User: The target is a nucleotidyltransferase from the Bacteroidota/Chlorobiota group.

Target sequence: MDKKYALNIAKRFSAEIKNIISAENVILFGSYAKGNYHKWSDIDIAIIVKNSNFDYFDIYKKLGAITLKLDTRIEPIIMDRTKDYSGFIESIKKEGIVIRS

Starting nanobody, numbered sequentially: QVQLQESGGGLVQAGGSLRLSCAASEHTRSLRTMGWFRQAPGKEREFVAAIIGRGGYRYYADSVKGRFTISRDNAKRTQYLQMSSLKPEDTAVYYCAALPVPVPNFEEELYQYWGQGTQVTVSS

The two are predicted to dock like this:
Amino acid sequence: MDKKYALNIAKRFSAEIKNIISAENVILFGSYAKGNYHKWSDIDIAIIVKNSNFDYFDIYKKLGAITLKLDTRIEPIIMDRTKDYSGFIESIKKEGIVIRS
Amino acid sequence: QVQLQESGGGLVQAGGSLRLSCAASEHTRSLRTMGWFRQAPGKEREFVAAIIGRGGYRYYADSVKGRFTISRDNAKRTQYLQMSSLKPEDTAVYYCAALPVPVPNFEEELYQYWGQGTQVTVSS
């Protein structure tokens, strides 16, 4: 598995979630974005939202069904842009690969 | 039912170190967010640190950055909080907390599982 595959999977994941969650941005980050991945690396996908006025557990259950369909190494992480107290979202935007903006 | 148990609290001199442990009763792979909160006497409980996702992304409150390190050992079903350069202001009951989803959120209301707490007292 290579970076080109991870990018294609992230794009398909981004398309599949449109009816589940209103994402402001979808960003591939972590080892595949940085190029230091190995065969058992997760495909880390940030889903940046304007607010978290939803049930996290319900949404993650629906996202899990999509990861089973596409690739179980996908780890979606929902990030509320109003709650970036550690600067993690800004780091991901700087160093990640934007899939949807 | 997930149960969390803290250990490692105690009395320590200012400038000293302690390591807190949080053992989970079930497999930690289902706990995508594991974190620490603390409550000093007469104050609201506050976020300290968390480790999230399978990638182990770590978050810290500003008041502990550079002094505290969160880590985990999935084989032992345990997470750790290494506390260094302790100050009297770090005196509190420390609580381990967890979620089954990876949420980089510091709001305690989202955390489903809680330990009973361990006392840390830092003397001047």

Advisor: All structures and binding effects here are model predictions, so experiments might show something different.

User: The first step is T28S in the nanobody's CDR1, where Thr28 has no steady target contact. What happens?

Advisor: Predicted binding is essentially unchanged. Ser28 makes no steady contact either, so the lost methyl probably matters little. The starting sequence remains the working design.

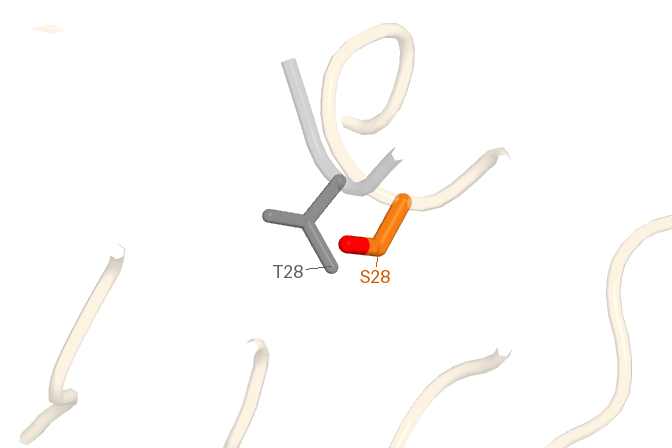
T28S, with no target residue close enough to draw; close-ups show old side chains gray, new ones orange and target residues blue. Each close-up shows one of several predicted models, with close polar atoms joined by dashes; the text goes by what most predictions agree on, which may be fewer bonds.

User: What about R58T+P100S+P104V? CDR2's Arg58 has no steady contact, while in CDR3, Pro100 rests on target Phe57 and Pro104 on target Ile77 and Met79.

Advisor: This is predicted to strengthen binding and becomes the working design. Thr58 stays uninvolved and Ser100 only grazes Phe57, but Val104 packs against target Met79 and Asp84 and forms backbone hydrogen bonds with Ile78 and Asp80. Unlike proline, valine has a backbone NH to offer that strand, which may help, though no edit is isolated.

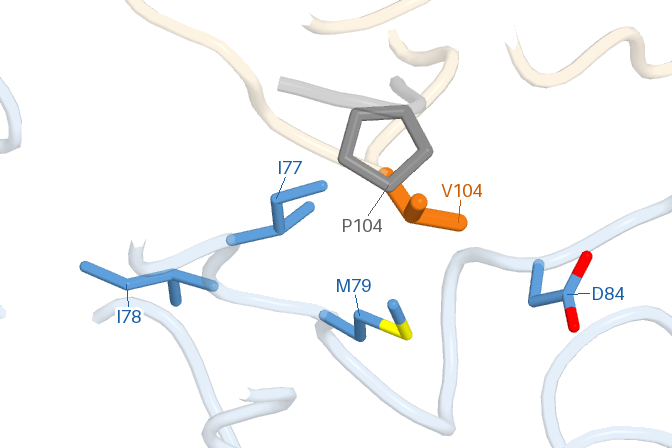
P104V beside target Ile77, Ile78, Met79 and Asp84.

User: Next is L99N+P102T+F106L, in CDR3. Leu99 touches target Phe57; Pro102, target Tyr60, Glu75 and Ile77; and Phe106, target Lys83 and Tyr85.

Advisor: Expect this to hurt badly. Asn99 keeps its contact and Thr102 gains a backbone bond to target Ile78, but Thr102 leaves Glu75 and Ile77, and Leu106 disengages. The loop may be losing its fit, so the edits are dropped.

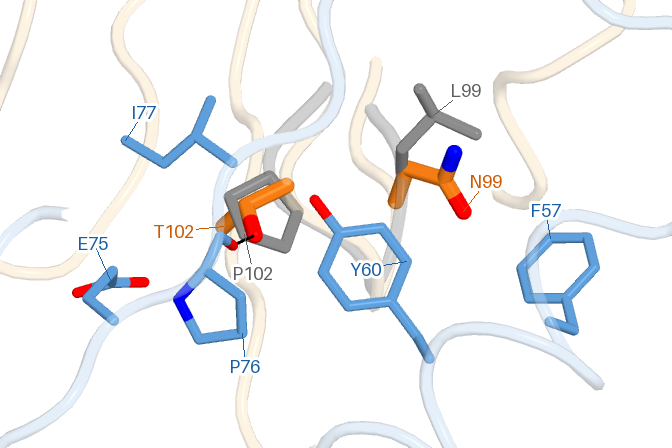
P102T+L99N near target Phe57, Tyr60, Glu75 and Ile77.

User: And R54Y+Y57G+L110A? In CDR2, Arg54 salt-bridges target Asp42, while Tyr57 hydrogen-bonds to target Asp44 and packs on Phe29, Ile77 and Phe88. CDR3's Leu110 touches target Tyr56.

Advisor: The complex is predicted to be greatly destabilized, and the working design stands. No reliable pose emerges, so the new contacts are unknown. Removing both a complementary charge and a well-packed ring is a plausible cause.

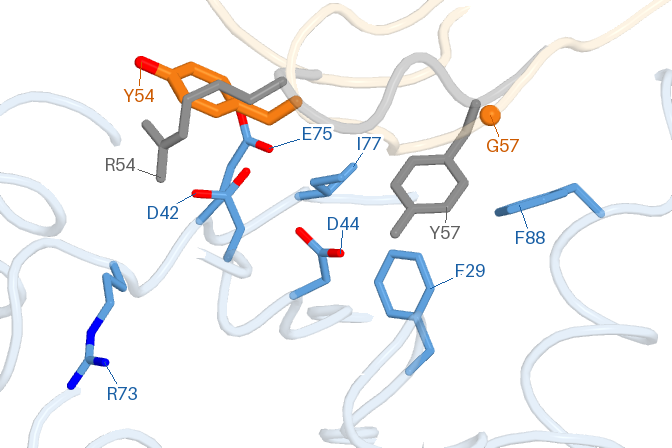
R54Y+Y57G laid onto the earlier pose, near target Phe29, Asp42, Asp44 and Phe88.

User: How does G53P+Y57G+F106M fare? CDR2's Gly53 grazes target Glu75, Tyr57 covers the patch around target Phe29, and Phe106 meets target Lys83 and Tyr85.

Advisor: Binding is predicted to weaken sharply, so nothing carries forward. Met106 packs on target Asp84, Tyr85 and Phe88, but Pro53 and Gly57 make no steady contact, and Arg54 loses target Ile74 and Glu75. CDR2's loosened hold probably outweighs the new packing.

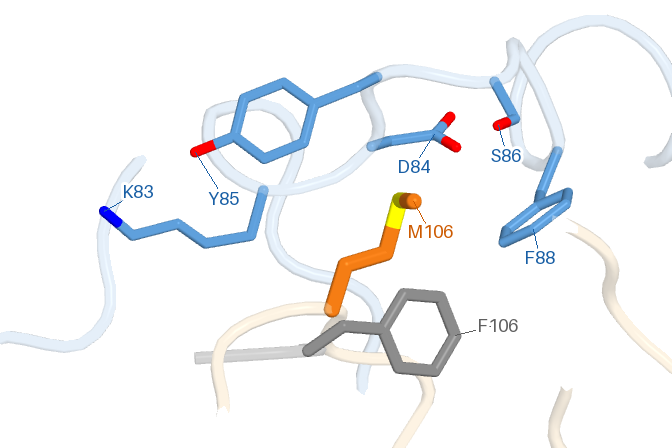
F106M beside target Lys83, Asp84, Tyr85 and Phe88.

User: Consider Y57F+P102Y+Q112V. Tyr57 bonds to target Asp44, Pro102 sits against target Tyr60, Glu75 and Ile77, and CDR3's Gln112 touches target Phe57.

Advisor: This set is expected to hurt greatly and is discarded. The binder's Phe57 still packs but cannot hydrogen-bond, and Val112 keeps its contact. Tyr102 bonds to Glu75, whose salt bridge switches from binder Arg32 to Arg54. The bulkier ring may disturb that arrangement.

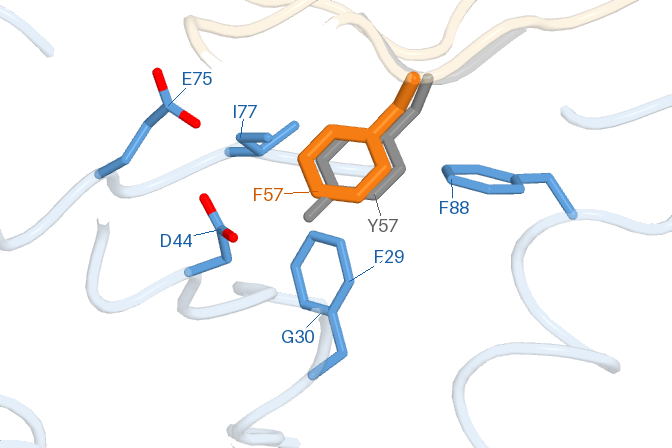
Y57F among target Phe29, Gly30, Asp44 and Phe88.

User: What does F106S do alone? Phe106 packs on target Tyr85 and pairs backbones with Lys83.

Advisor: It is predicted to stabilize the complex and joins the working design. Ser106 keeps both contacts and adds a hydrogen bond to Lys83's backbone, while Val104 gains target Phe88 and Ile89. A small hydroxyl side chain may let the loop settle closer.

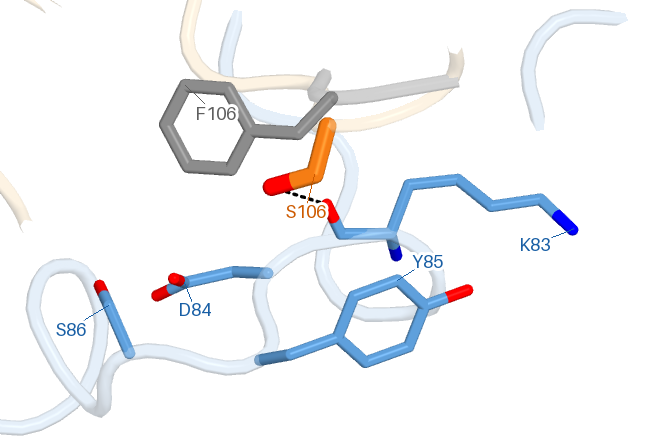
F106S beside target Lys83, Asp84 and Tyr85.

User: Now Y59W+V101R+L110A. CDR2's Tyr59 lies on target Ser86 and Phe88, CDR3's Val101 on target Phe57 and Tyr60, and Leu110 on target Tyr56.

Advisor: Much weaker binding is predicted, leaving the working design unchanged. Trp59 retains only Phe88, Arg101 only Tyr60, and Ala110 no steady contact. Thinner packing on the target's aromatic helix face is a likely contributor.

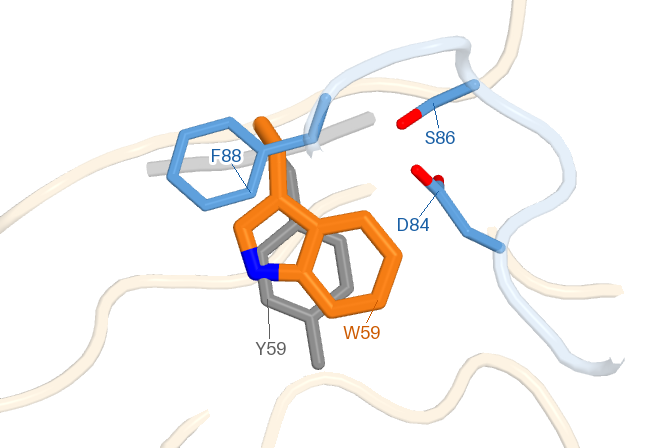
Y59W near target Asp84, Ser86 and Phe88.

User: What about Q112E, where Gln112 touches target Phe57?

Advisor: It is expected neither to help nor to hurt, and is not kept. Glu112 packs on the same ring, suggesting that this contact tolerates the charge.

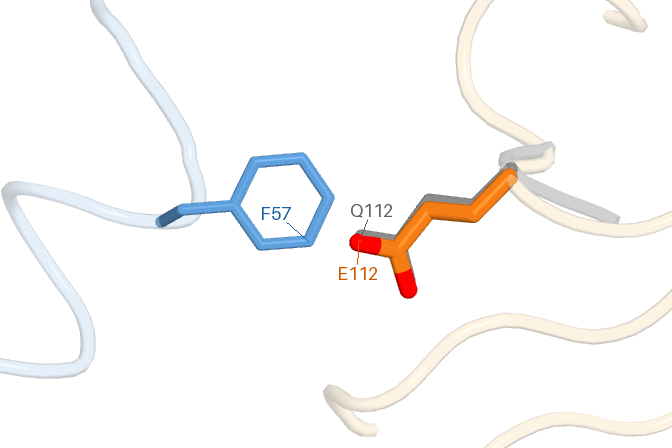
Q112E beside target Phe57.

User: Take G55Y+Y57M+S106M. CDR2's Gly55 skims target Asp42 and Glu75, Tyr57 bonds to target Asp44, and Ser106 bonds to target Lys83.

Advisor: Together they are predicted to destabilize the complex severely and are dropped. Tyr55 reaches target Gly30, Lys34 and Asp44, but Met57 lacks the Asp44 bond and Met106 keeps only target Tyr85. Val104 also loses its backbone bond to target Asp80, so the new contacts apparently cannot compensate.

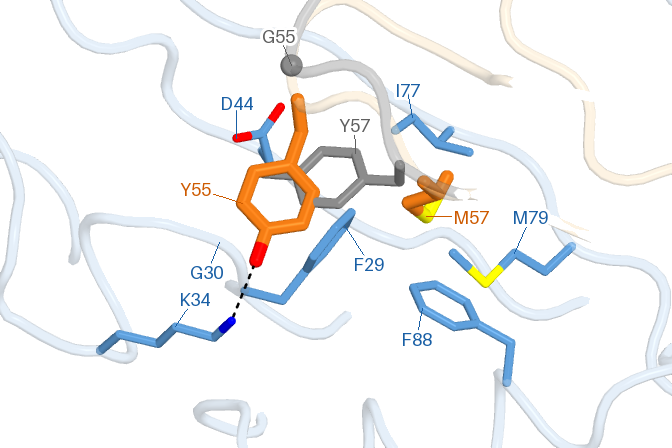
Y57M+G55Y near target Phe29, Lys34, Asp44 and Phe88.

User: The next step is I52V+E107D+L110V. CDR2's Ile52 touches target Ile77, CDR3's Glu107 salt-bridges target Lys83 and hydrogen-bonds to Tyr85, and Leu110 touches target Tyr56.

Advisor: These edits are expected to help, and all enter the working design. Val52 and Asp107 preserve the old interactions with shorter side chains, while Val110 hardly reaches Tyr56. The contacts don't explain the gain.

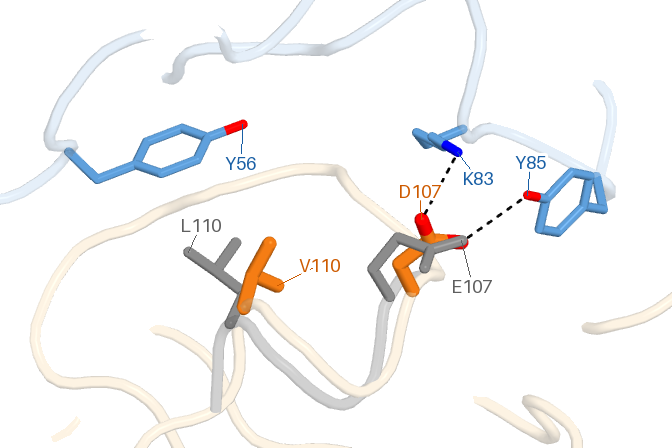
E107D+L110V near target Tyr56, Lys83 and Tyr85.

User: And R54D+Y57F+V103S? Arg54 pairs with target Asp42, Tyr57 bonds to target Asp44, and CDR3's Val103 packs on target Tyr56.

Advisor: The prediction is far weaker binding, so none is retained. Ser103 hydrogen-bonds to Tyr56 and the binder's Phe57 keeps its packing, but Asp54 puts a negative charge beside target Asp42 and Glu75. Repulsion in place of a salt bridge probably contributes.

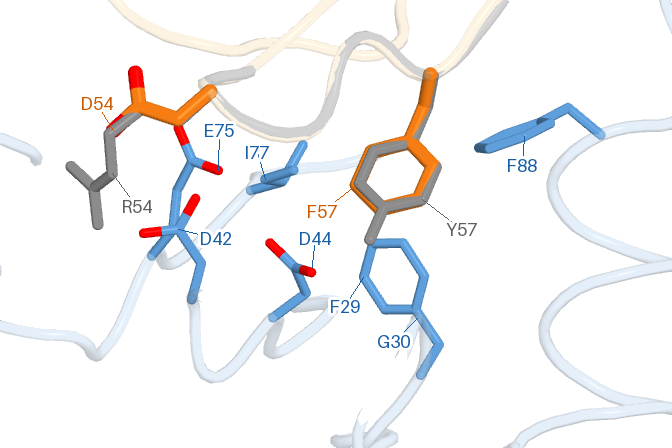
Y57F+R54D near target Phe29, Asp42, Asp44 and Glu75.

User: How about G53D+R54D+P102A? Gly53 brushes target Glu75 and Ile77, Arg54 engages target Asp42 and Glu75, and Pro102 packs on target Tyr60, Glu75 and Ile77.

Advisor: This should hurt considerably, according to the predictions, and is set aside. Asp53 sits near the like-charged Glu75, Asp54 disengages, and Ala102 packs only on Ile77, despite gaining a backbone bond to target Ile78. The acidic patch seems ill suited to more acids.

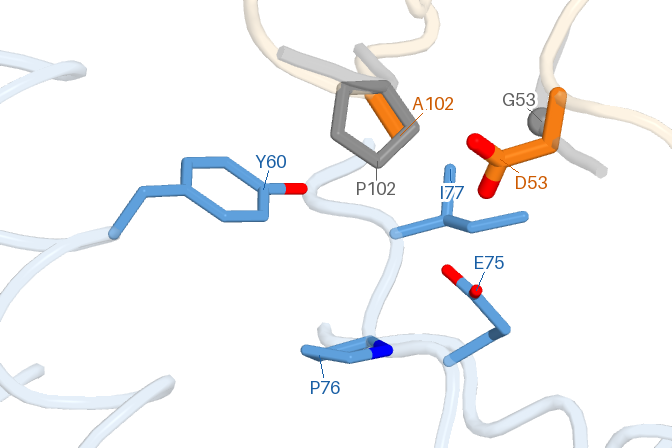
P102A+G53D near target Tyr60, Glu75 and Ile77.

User: Then G53I+P102D+V104H. Gly53 and Pro102 border target Glu75 and Ile77, while Val104 packs on target Met79, Phe88 and Ile89.

Advisor: A large destabilization of the complex is predicted, and the working design stays. His104 keeps the backbone bonds and hydrogen-bonds to target Asp84, but loses Ile89. Ile53 has no steady contact, and Asp102 approaches Glu75, again suggesting repulsion.

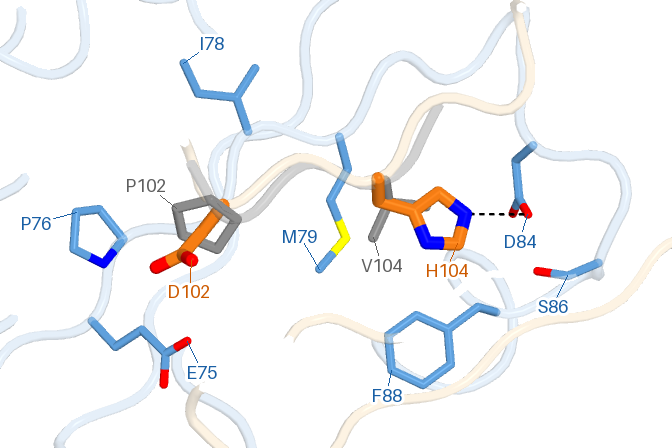
V104H+P102D near target Glu75, Met79, Asp84 and Phe88.

User: What of V103T alone, given that Val103 packs on target Tyr56?

Advisor: It is predicted to weaken binding and is not adopted. Thr103 still packs there and adds hydrogen bonds to Tyr56 and target Ile78's backbone. Those bonds may not repay the cost of taking a hydroxyl out of water.

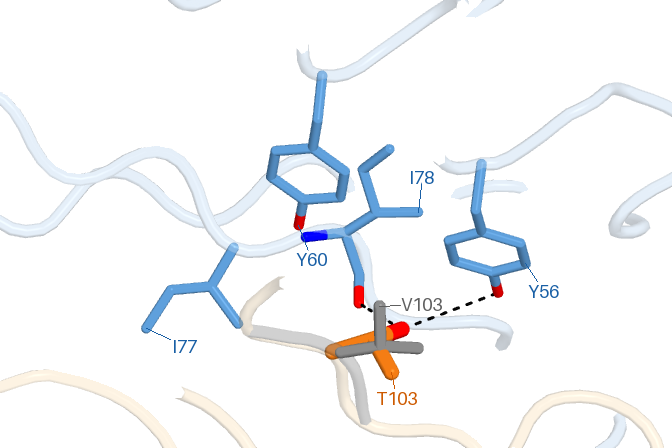
V103T beside target Tyr56, Tyr60 and Ile78.

User: And Y57W? Tyr57 packs on target Phe29, Gly30, Asp44, Ile77 and Phe88, and hydrogen-bonds to Asp44.

Advisor: Predicted binding stays about level, so Tyr57 remains. Trp57 loses Ile77 and the hydrogen bond but keeps the other packing. That bond thus looks dispensable, at least with a larger ring.

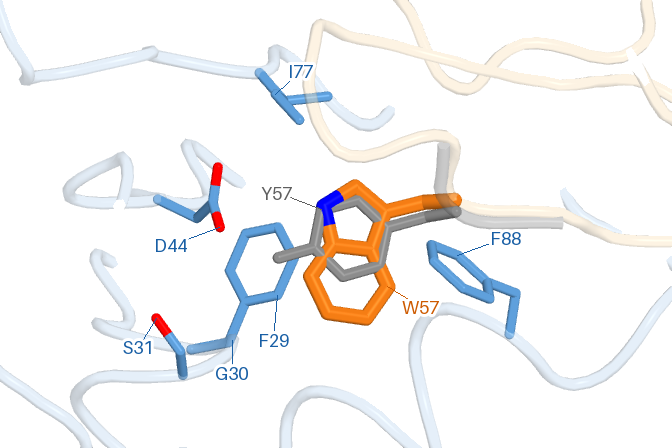
Y57W among target Phe29, Gly30, Asp44 and Phe88.

User: Consider V52I+P102K+S106L. Val52 touches target Ile77, Pro102 lies against target Tyr60, Glu75 and Ile77, and Ser106 bonds to target Lys83.

Advisor: The combination is expected to hurt and is left out. Ile52 keeps its contact, and Lys102 salt-bridges Glu75, but binder Arg32 loses its own bridge there. Leu106 packs more widely yet lacks serine's extra hydrogen bond. These trades may cost more than they return.

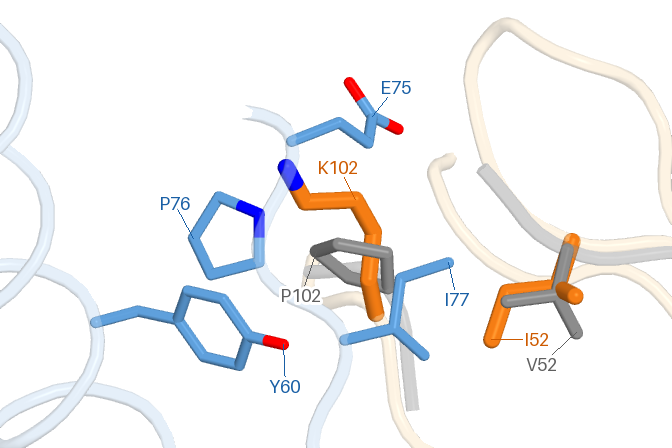
P102K+V52I near target Tyr60, Glu75 and Ile77.

User: What about G53P+R54H+P102G? Gly53 skims target Glu75 and Ile77, Arg54 salt-bridges target Asp42, and Pro102 packs on and bonds to target Tyr60.

Advisor: Binding is predicted to weaken greatly, so these are dropped. Pro53 packs on Glu75 and Ile77, but His54 scarcely reaches the acids, and Gly102 has only a backbone bond to target Ile78. The lost charge pairing and a floppier CDR3 are plausible causes.

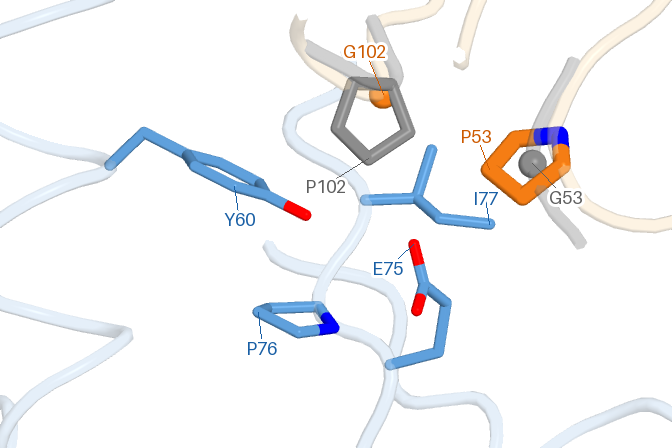
P102G+G53P near target Tyr60, Glu75 and Ile77.

User: Which design is best overall, and what does this target want?

Advisor: The best carries I52V+R58T+P100S+P104V+F106S+E107D+L110V and is predicted to bind far more strongly than the start, with a confidently modelled interface.

Final sequence: QVQLQESGGGLVQAGGSLRLSCAASEHTRSLRTMGWFRQAPGKEREFVAAIVGRGGYTYYADSVKGRFTISRDNAKRTQYLQMSSLKPEDTAVYYCAALSVPVVNSDEEVYQYWGQGTQVTVSS

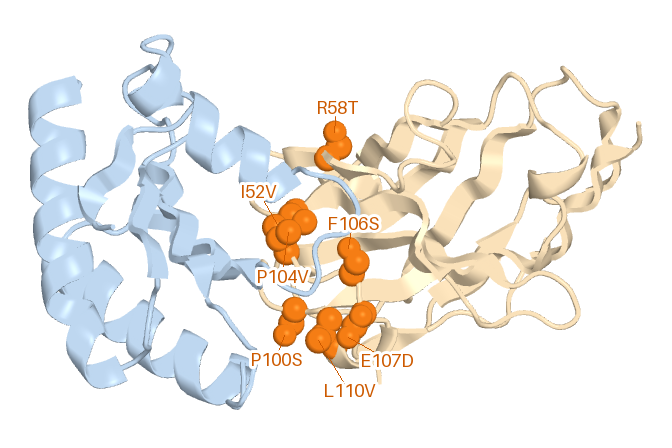
The final complex, target pale blue and binder pale orange, with side chains that differ from the start as orange spheres.

The predictions favor positive charge from binder Arg32 and Arg54 facing target Glu75 and Asp42, and tyrosine or tryptophan at binder position 57 against target Phe29 and Phe88, with Tyr59 alongside.

In CDR3, they favor compact nonpolar residues, Val101, Pro102 and Val103, against target Tyr56, Phe57 and Tyr60. Val104 pairs its backbone with target Ile78 and Asp80 while packing on Met79, Phe88 and Ile89. Beyond it, small polar Ser106 and acidic Asp107 suit target Lys83 and Tyr85.

They disfavor a hydroxyl at binder position 103, acids near target Asp42 and Glu75, and removing the ring at binder position 57. Replacing binder Gly53, Arg54 or Pro102 always accompanies weaker predicted binding, though only in combined edits, so their individual importance remains an inference.